Interviewer: The target is an FeS cluster biogenesis domain-containing protein from Bacillaceae, and the site is a patch of strands and neighboring loops.

The target sequence: MNIEIKEAAIEQLKKVDYKENEGVRIEAIYVGSCSIYVEHELKIDNKNEDDERFIIDGVPILISRESKKHLPDKVFLNYSDGLGYKLYSDEETLRYNLQLNRVN

The starting design, a helical minibinder of 75 residues: HMSRAERLREFLRRIINDLQNIQRLFDHALRLARQLQEHPGENAEQTIRAIQELLDAIIETLEDAEEYTREYLAQ

Backbone model:
Amino acid sequence: MNIEIKEAAIEQLKKVDYKENEGVRIEAIYVGSCSIYVEHELKIDNKNEDDERFIIDGVPILISRESKKHLPDKVFLNYSDGLGYKLYSDEETLRYNLQLNRVN
Amino acid sequence: HMSRAERLREFLRRIINDLQNIQRLFDHALRLARQLQEHPGENAEQTIRAIQELLDAIIETLEDAEEYTREYLAQ
Repeated sequence: MNIEIKEAAIEQLKKVDYKENEGVRIEAIYVGSCSIYVEHELKIDNKNEDDERFIIDGVPILISRESKKHLPDKVFLNYSDGLGYKLYSDEETLRYNLQLNRVN
Repeated sequence: HMSRAERLREFLRRIINDLQNIQRLFDHALRLARQLQEHPGENAEQTIRAIQELLDAIIETLEDAEEYTREYLAQ
């Protein structure tokens, strides 16, 4: 899996003070019994044993084994004040208007 | 090589995703417009530029969805 975080998003994510076990979780899960609907979230969370951790320009990223199944091999994350966070691939935009929330 | 059923499923996944993104962007732009209407202030130009970004993303998403639909129907 390849993750690219654009400069504007790096600047925004670095405003957070990450604790030792924390990172930015990129979450992708099926919702209900419908296999054609994937929810995306962006949140500050603690690393679990099923997470893969990436360090990208000093930002810790977390992706669970389950989320990895529902993400493209290469994903991009960008940010602007108007749009918030944008998660996308070479082929499509996965989610506009993501907000970064802390769990707990 | 995707089956006919698999191609339909992927098409629907993509179109539903695009429409949901448009709905989120539309709702956000509407909230900003209402907030500015209630509290005009020093940040008005900045808020209008944010609305413009949201509208541009809606237009781009609609155009991508229409093109994808056209490509699917051409098969």

How are its mutants judged?

Designer: Structures and binding changes alike are computed predictions, not measurements. Each mutant is compared with the working design, the best so far.

Interviewer: Take R14E+L54F. The binder's Arg14, in helix 1, rests against target Glu92, and its Leu54, in helix 2, against target Gly82 and Leu83.

Designer: Predicted affinity decreases sharply. No reliable binding position emerges, so contacts cannot explain it, though Glu14 may repel target Glu92.

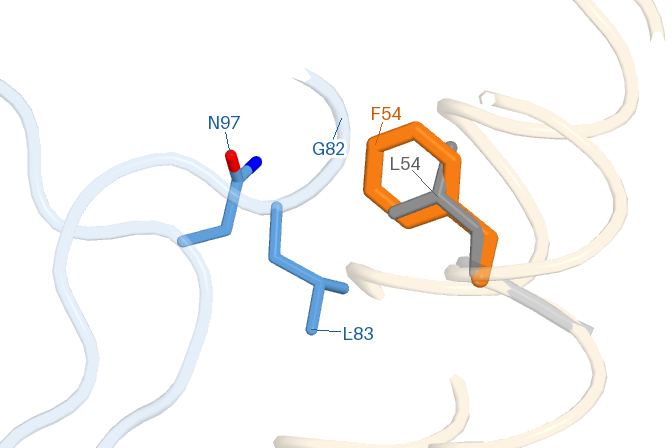
L54F near target Gly82, Leu83 and Asn97, with the old side chain gray, the new one orange and target residues blue. Only one of the repeated predictions is pictured each time, with dashes for its possible hydrogen bonds; the text goes by what most predictions agree on, which may be fewer bonds.

Interviewer: What about A50M+L54N? Ala50, also in helix 2, only grazes target Gly82, which Leu54 covers.

Designer: A large predicted gain, making this the working design. Met50 lies against target Asp81 and Gly82, and Asn54 hydrogen-bonds to that glycine's backbone. Glycine leaves its backbone accessible, which plausibly suits an amide, but either mutation could be responsible.

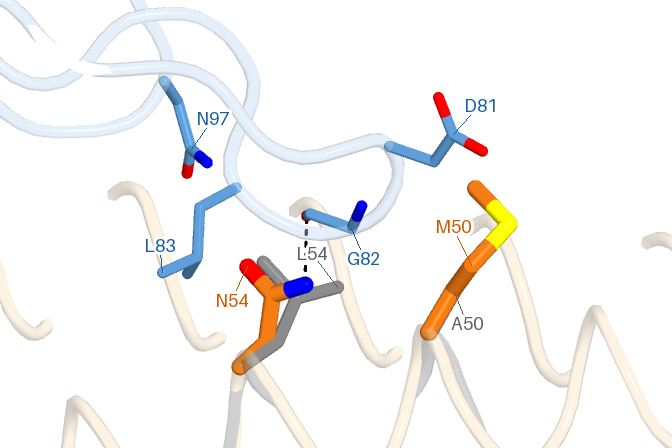
A50M+L54N beside target Asp81, Gly82, Leu83 and Asn97.

Interviewer: And R24Y+M50Y? Arg24, in helix 1, presses against target Arg95, and Met50 against target Asp81 and Gly82.

Designer: The pair is predicted to be advantageous and is carried forward. Both tyrosines keep those contacts, while the binder's Asn17 and Asn21 gain hydrogen bonds to the target backbone. Removing a positive charge beside target Arg95 may help.

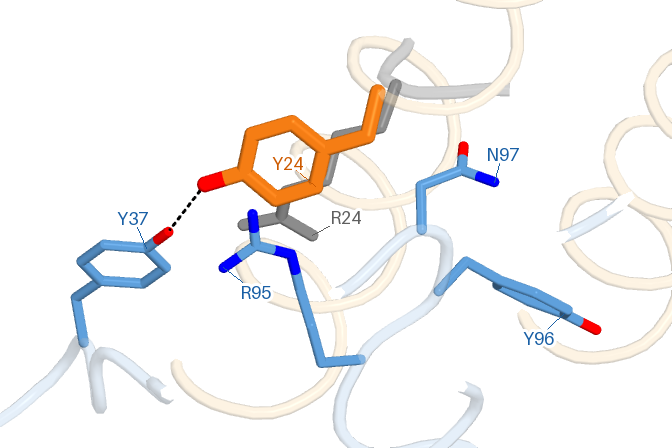
R24Y with target Tyr37, Arg95, Tyr96 and Asn97.

Interviewer: How does N17V+Y50M fare? Asn17 bonds to the backbone of target Thr93 and Leu94, and Tyr50 covers target Asp81 and Gly82.

Designer: Predicted affinity is much lower. Met50 retains the loop contacts, but Val17 hardly reaches the target. Its side chain cannot hydrogen-bond, making it the likelier cause.

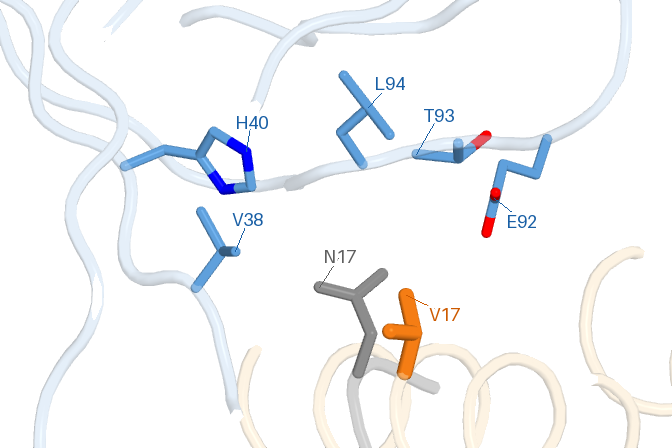
N17V facing target Glu92, Thr93 and Leu94.

Interviewer: Consider R14D+N54V. Arg14 touches target Glu92 and now bonds to the backbone of target Glu91, as Asn54 does to target Gly82.

Designer: This is predicted to be severely damaging, with no dependable arrangement of the complex to inspect. Charge repulsion and lost backbone bonds are both possible reasons.

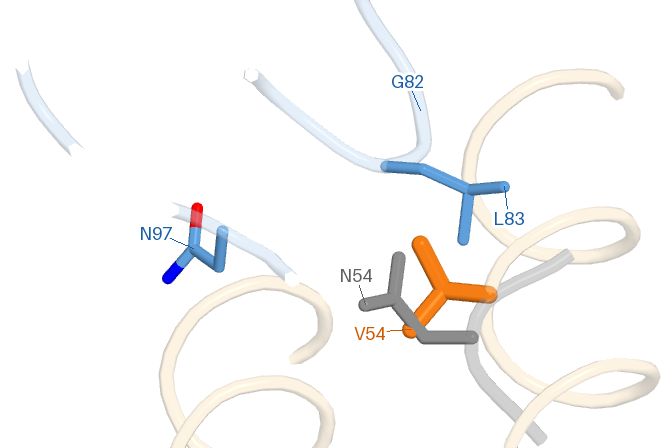
N54V near target Gly82, Leu83 and Asn97.

Interviewer: What of L25A+Y50N? Leu25 leans on target Tyr96, and Tyr50 on target Asp81 and Gly82.

Designer: It is expected to reduce affinity. Both new residues keep those partners, and Asn50 even bonds to target Asp81. Perhaps the smaller side chains bury less surface.

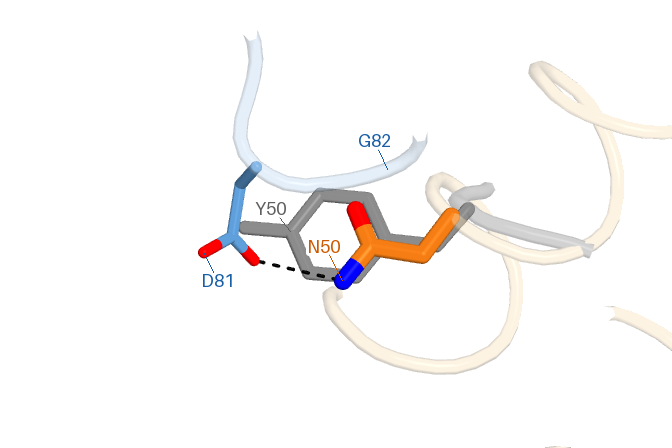
Y50N beside target Asp81 and Gly82.

Interviewer: R14W+N17T replaces two residues that bond to the target backbone, at Glu91, Thr93 and Leu94. What happens?

Designer: A large predicted loss. Trp14 only skims the target loop, and Thr17 touches target Leu94 without the hydrogen bonds. Neither seems to have the reach and geometry to replace them.

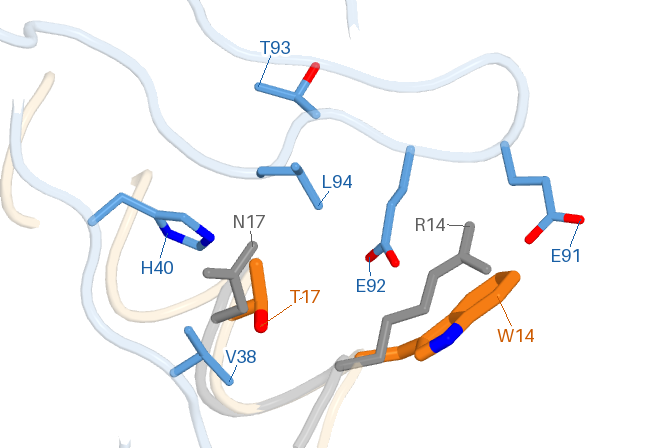
R14W+N17T with target Glu91, Glu92, Thr93 and Leu94.

Interviewer: And R13K+L25G? Arg13 lies on target Ile36 and forms a salt bridge with target Glu92, while Leu25 meets target Tyr96.

Designer: Predicted affinity decreases greatly. Lys13 keeps the charge but loses the bridge, which passes to Arg14, and Gly25 makes almost no contact. Lost packing at both positions may matter, and glycine may also loosen the helix.

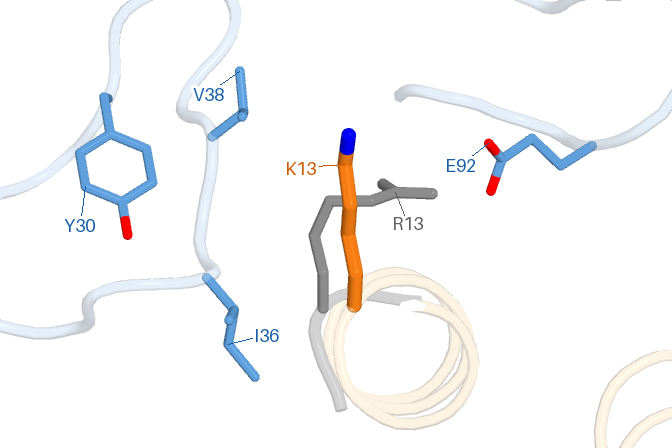
R13K near target Ile36, Val38 and Glu92.

Interviewer: R13Y+Y24T changes that same arginine, along with Tyr24, which rests on target Arg95. The result?

Designer: It is expected to reduce affinity substantially. Tyr13 cannot form the salt bridge and just brushes target Ile36, while Thr24 no longer lies against target Arg95. Both positions may need long side chains of the appropriate shape.

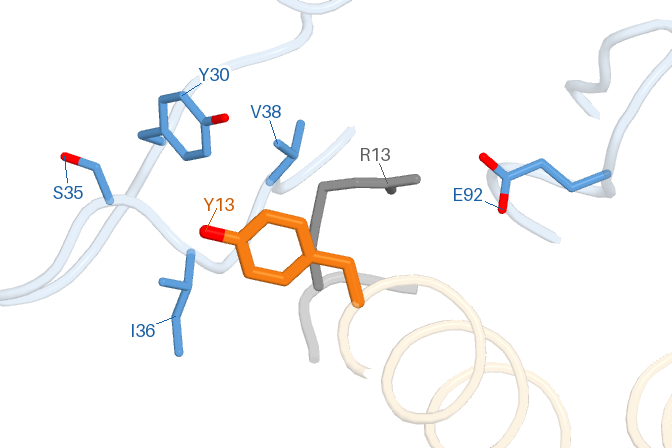
R13Y among target Ser35, Ile36, Val38 and Glu92.

Interviewer: What about R9L+N21M? Arg9 grazes target Ser35 and Ile36. Asn21 contacts target Arg95 and Tyr96 and bonds to the backbone of target Thr93 and Tyr96.

Designer: Predicted affinity is far lower. Leu9 has no stable contact, and Met21 fits against the target but forms neither hydrogen bond. Packing alone probably cannot substitute for the amide.

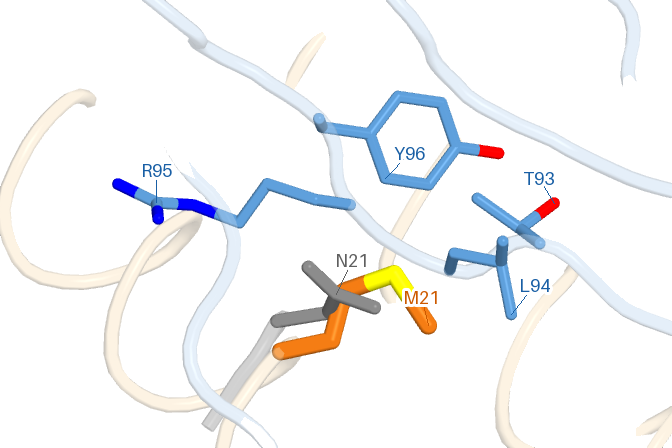
N21M facing target Thr93, Leu94, Arg95 and Tyr96.

Interviewer: Take H28E+N54L. In the working design, His28 bonds to target Asn97, and Asn54 to target Gly82.

Designer: The predicted loss is large. Both replacements scarcely meet the target, and the binder's Asn17 and Asn21 each lose a backbone bond, suggesting that the disturbance spreads along the interface.

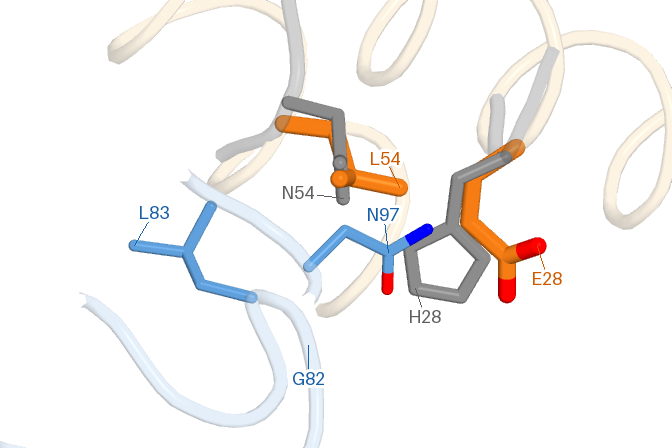
H28E+N54L beside target Gly82, Leu83 and Asn97.

Interviewer: Y50I+N54L alters two helix 2 contacts with the target's Asp81 and Gly82 loop. How does it do?

Designer: It is predicted to be very damaging. Ile50 keeps only target Gly82, and Leu54 makes no backbone bond. That missing bond, shared with the previous mutant, is a plausible cause.

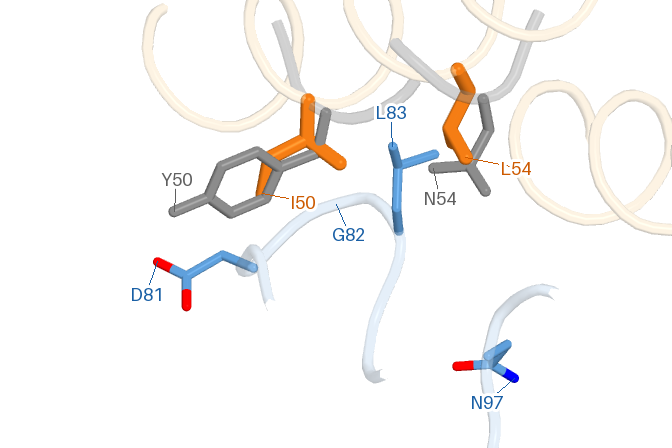
Y50I+N54L with target Asp81, Gly82, Leu83 and Asn97.

Interviewer: And Q20M+H28N? Gln20 sits against target Tyr37, and His28 touches and bonds to target Asn97.

Designer: Predicted affinity increases, and this becomes the working design. Met20 stays on target Tyr37. Asn28 still touches target Asn97 and bonds to the backbone of target Gly82, which may secure that loop further.

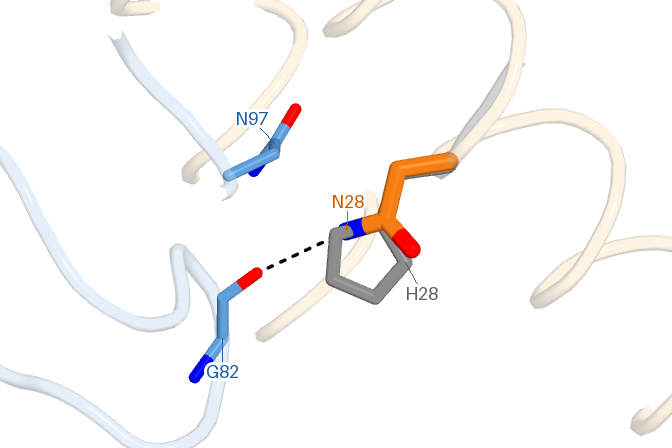
H28N near target Gly82 and Asn97.

Interviewer: What of M20Q+L62I? Met20 contacts target Tyr37, while Leu62 has no lasting target contact.

Designer: The pair is predicted to be tolerated, with little change, so the working design stays. Gln20 only brushes target Tyr37 and Val38. This hints that Asn28 mattered more than Met20 in the preceding gain.

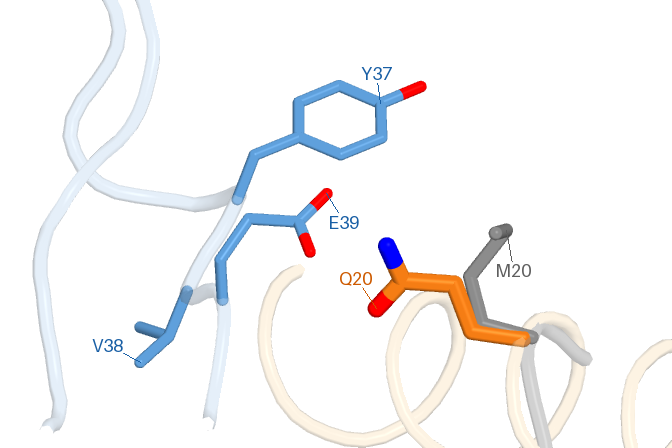
M20Q beside target Tyr37, Val38 and Glu39.

Interviewer: Consider N21D+N54V. Asn21 bonds to target Thr93 and Tyr96, and Asn54 now to both target Gly82 and Asn97.

Designer: Predicted affinity decreases steeply. The binder shifts, Asp21 forms a salt bridge with target Arg95, and Val54 simply rests on target Gly82. The new charge pair apparently cannot repay the lost hydrogen bonds.

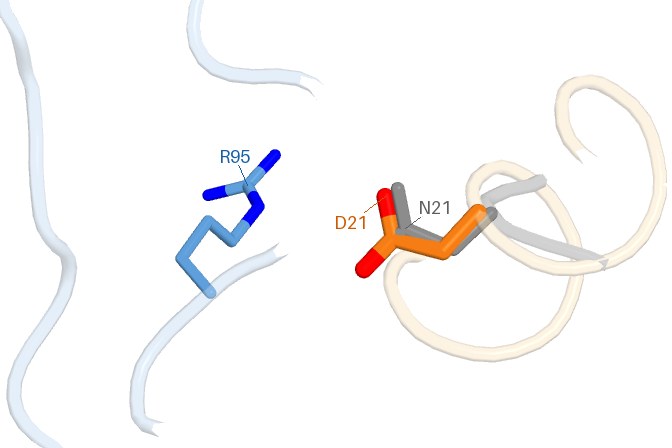
N21D with target Arg95, the old binder laid onto the new pose.

Interviewer: How about L25A+N54L? Leu25 lies on target Tyr96, with its backbone bonded to target Asn97, and Asn54 has those same two bonds.

Designer: A large predicted loss. Ala25 still meets target Tyr96, and Leu54 meets target Leu83, but their hydrogen bonds vanish, as does Asn28's to target Gly82. Hydrophobic contact seems a poor exchange for this polar network.

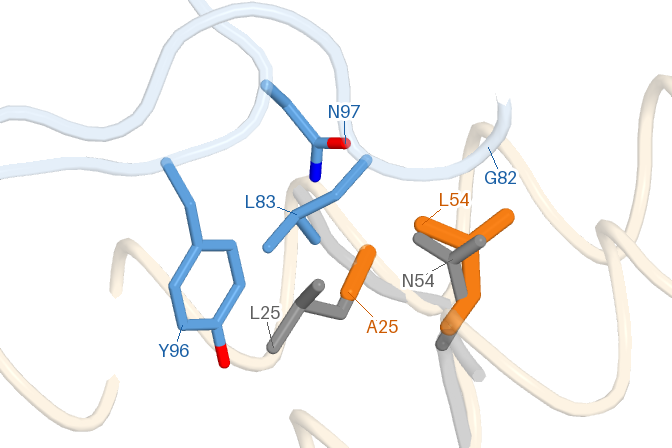
L25A+N54L among target Gly82, Leu83, Tyr96 and Asn97.

Interviewer: And F11Y+Y50M? Phe11 has no persistent target contact, and Tyr50 covers target Asp81 and Gly82.

Designer: Predicted affinity is essentially unchanged, and neither mutation is kept. Tyr11 stays off the target, and Met50 covers the same loop. Methionine and tyrosine look interchangeable there, which points to R24Y in the R24Y+M50Y gain and to N17V in the N17V+Y50M loss.

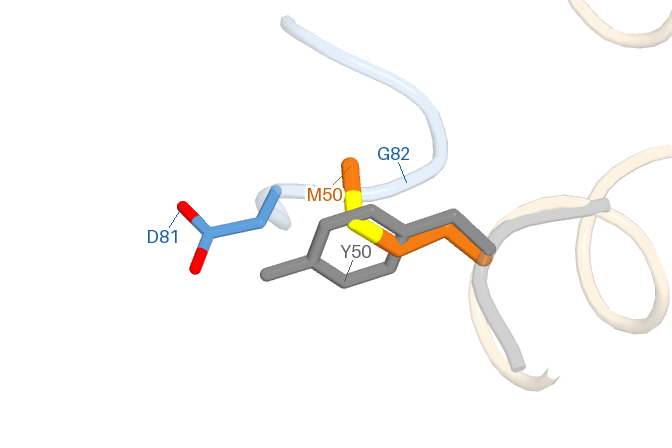
Y50M beside target Asp81 and Gly82.

Interviewer: What about R14E+N21Y? Arg14 engages target Glu91 and Glu92, and Asn21 target Thr93, Arg95 and Tyr96.

Designer: It is expected to reduce affinity greatly. The binder finds no convincing placement, so repulsion at position 14 and crowding at 21 remain guesses.

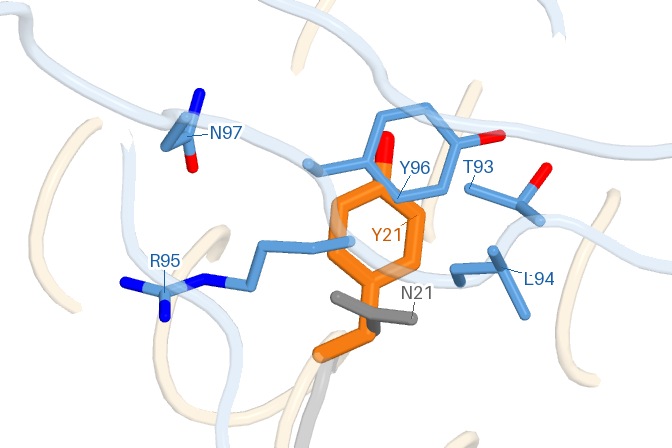
N21Y near target Thr93, Arg95 and Tyr96, the mutant laid onto the earlier design's pose.

Interviewer: Which design is best overall?

Designer: The one carrying Q20M+R24Y+H28N+A50Y+L54N, with a confidently modelled interface and far higher predicted affinity than the start.

Its sequence: HMSRAERLREFLRRIINDLMNIQYLFDNALRLARQLQEHPGENAEQTIRYIQENLDAIIETLEDAEEYTREYLAQ

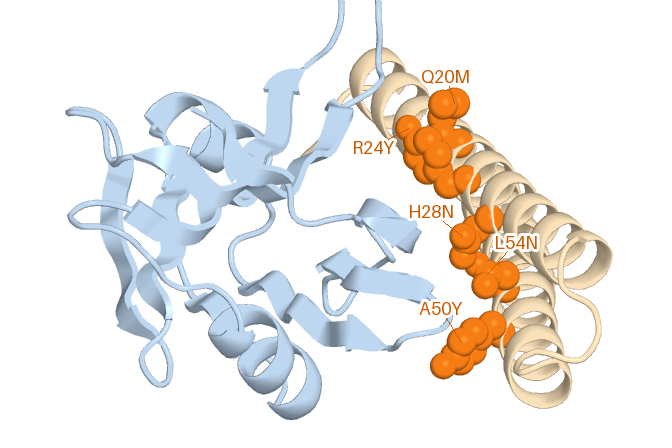
The whole final complex, with the target pale blue, the binder pale orange and side chains that differ from the start as orange spheres.

Interviewer: So what does this target want from a binder?

Designer: The mutations come in pairs, so individual roles are inferred, but the predictions favor amides that hydrogen-bond to exposed target backbone. The binder's Asn17 and Asn21 serve the target stretch from Thr93 to Tyr96, while its Asn28 and Asn54 serve target Gly82.

They also favor arginines at binder positions 13 and 14 beside target Glu92, an uncharged tyrosine at 24 against target Arg95, leucine at 25 on target Tyr96, and tyrosine or methionine at 50 over target Asp81 and Gly82. Position 20 accepts methionine or glutamine.

The predictions argue against acidic residues at binder position 14, small side chains at 24 or 25, and trading any of those four asparagines for a hydrophobic or acidic residue, though Asn28 itself is never replaced and its case rests on the changes to His28.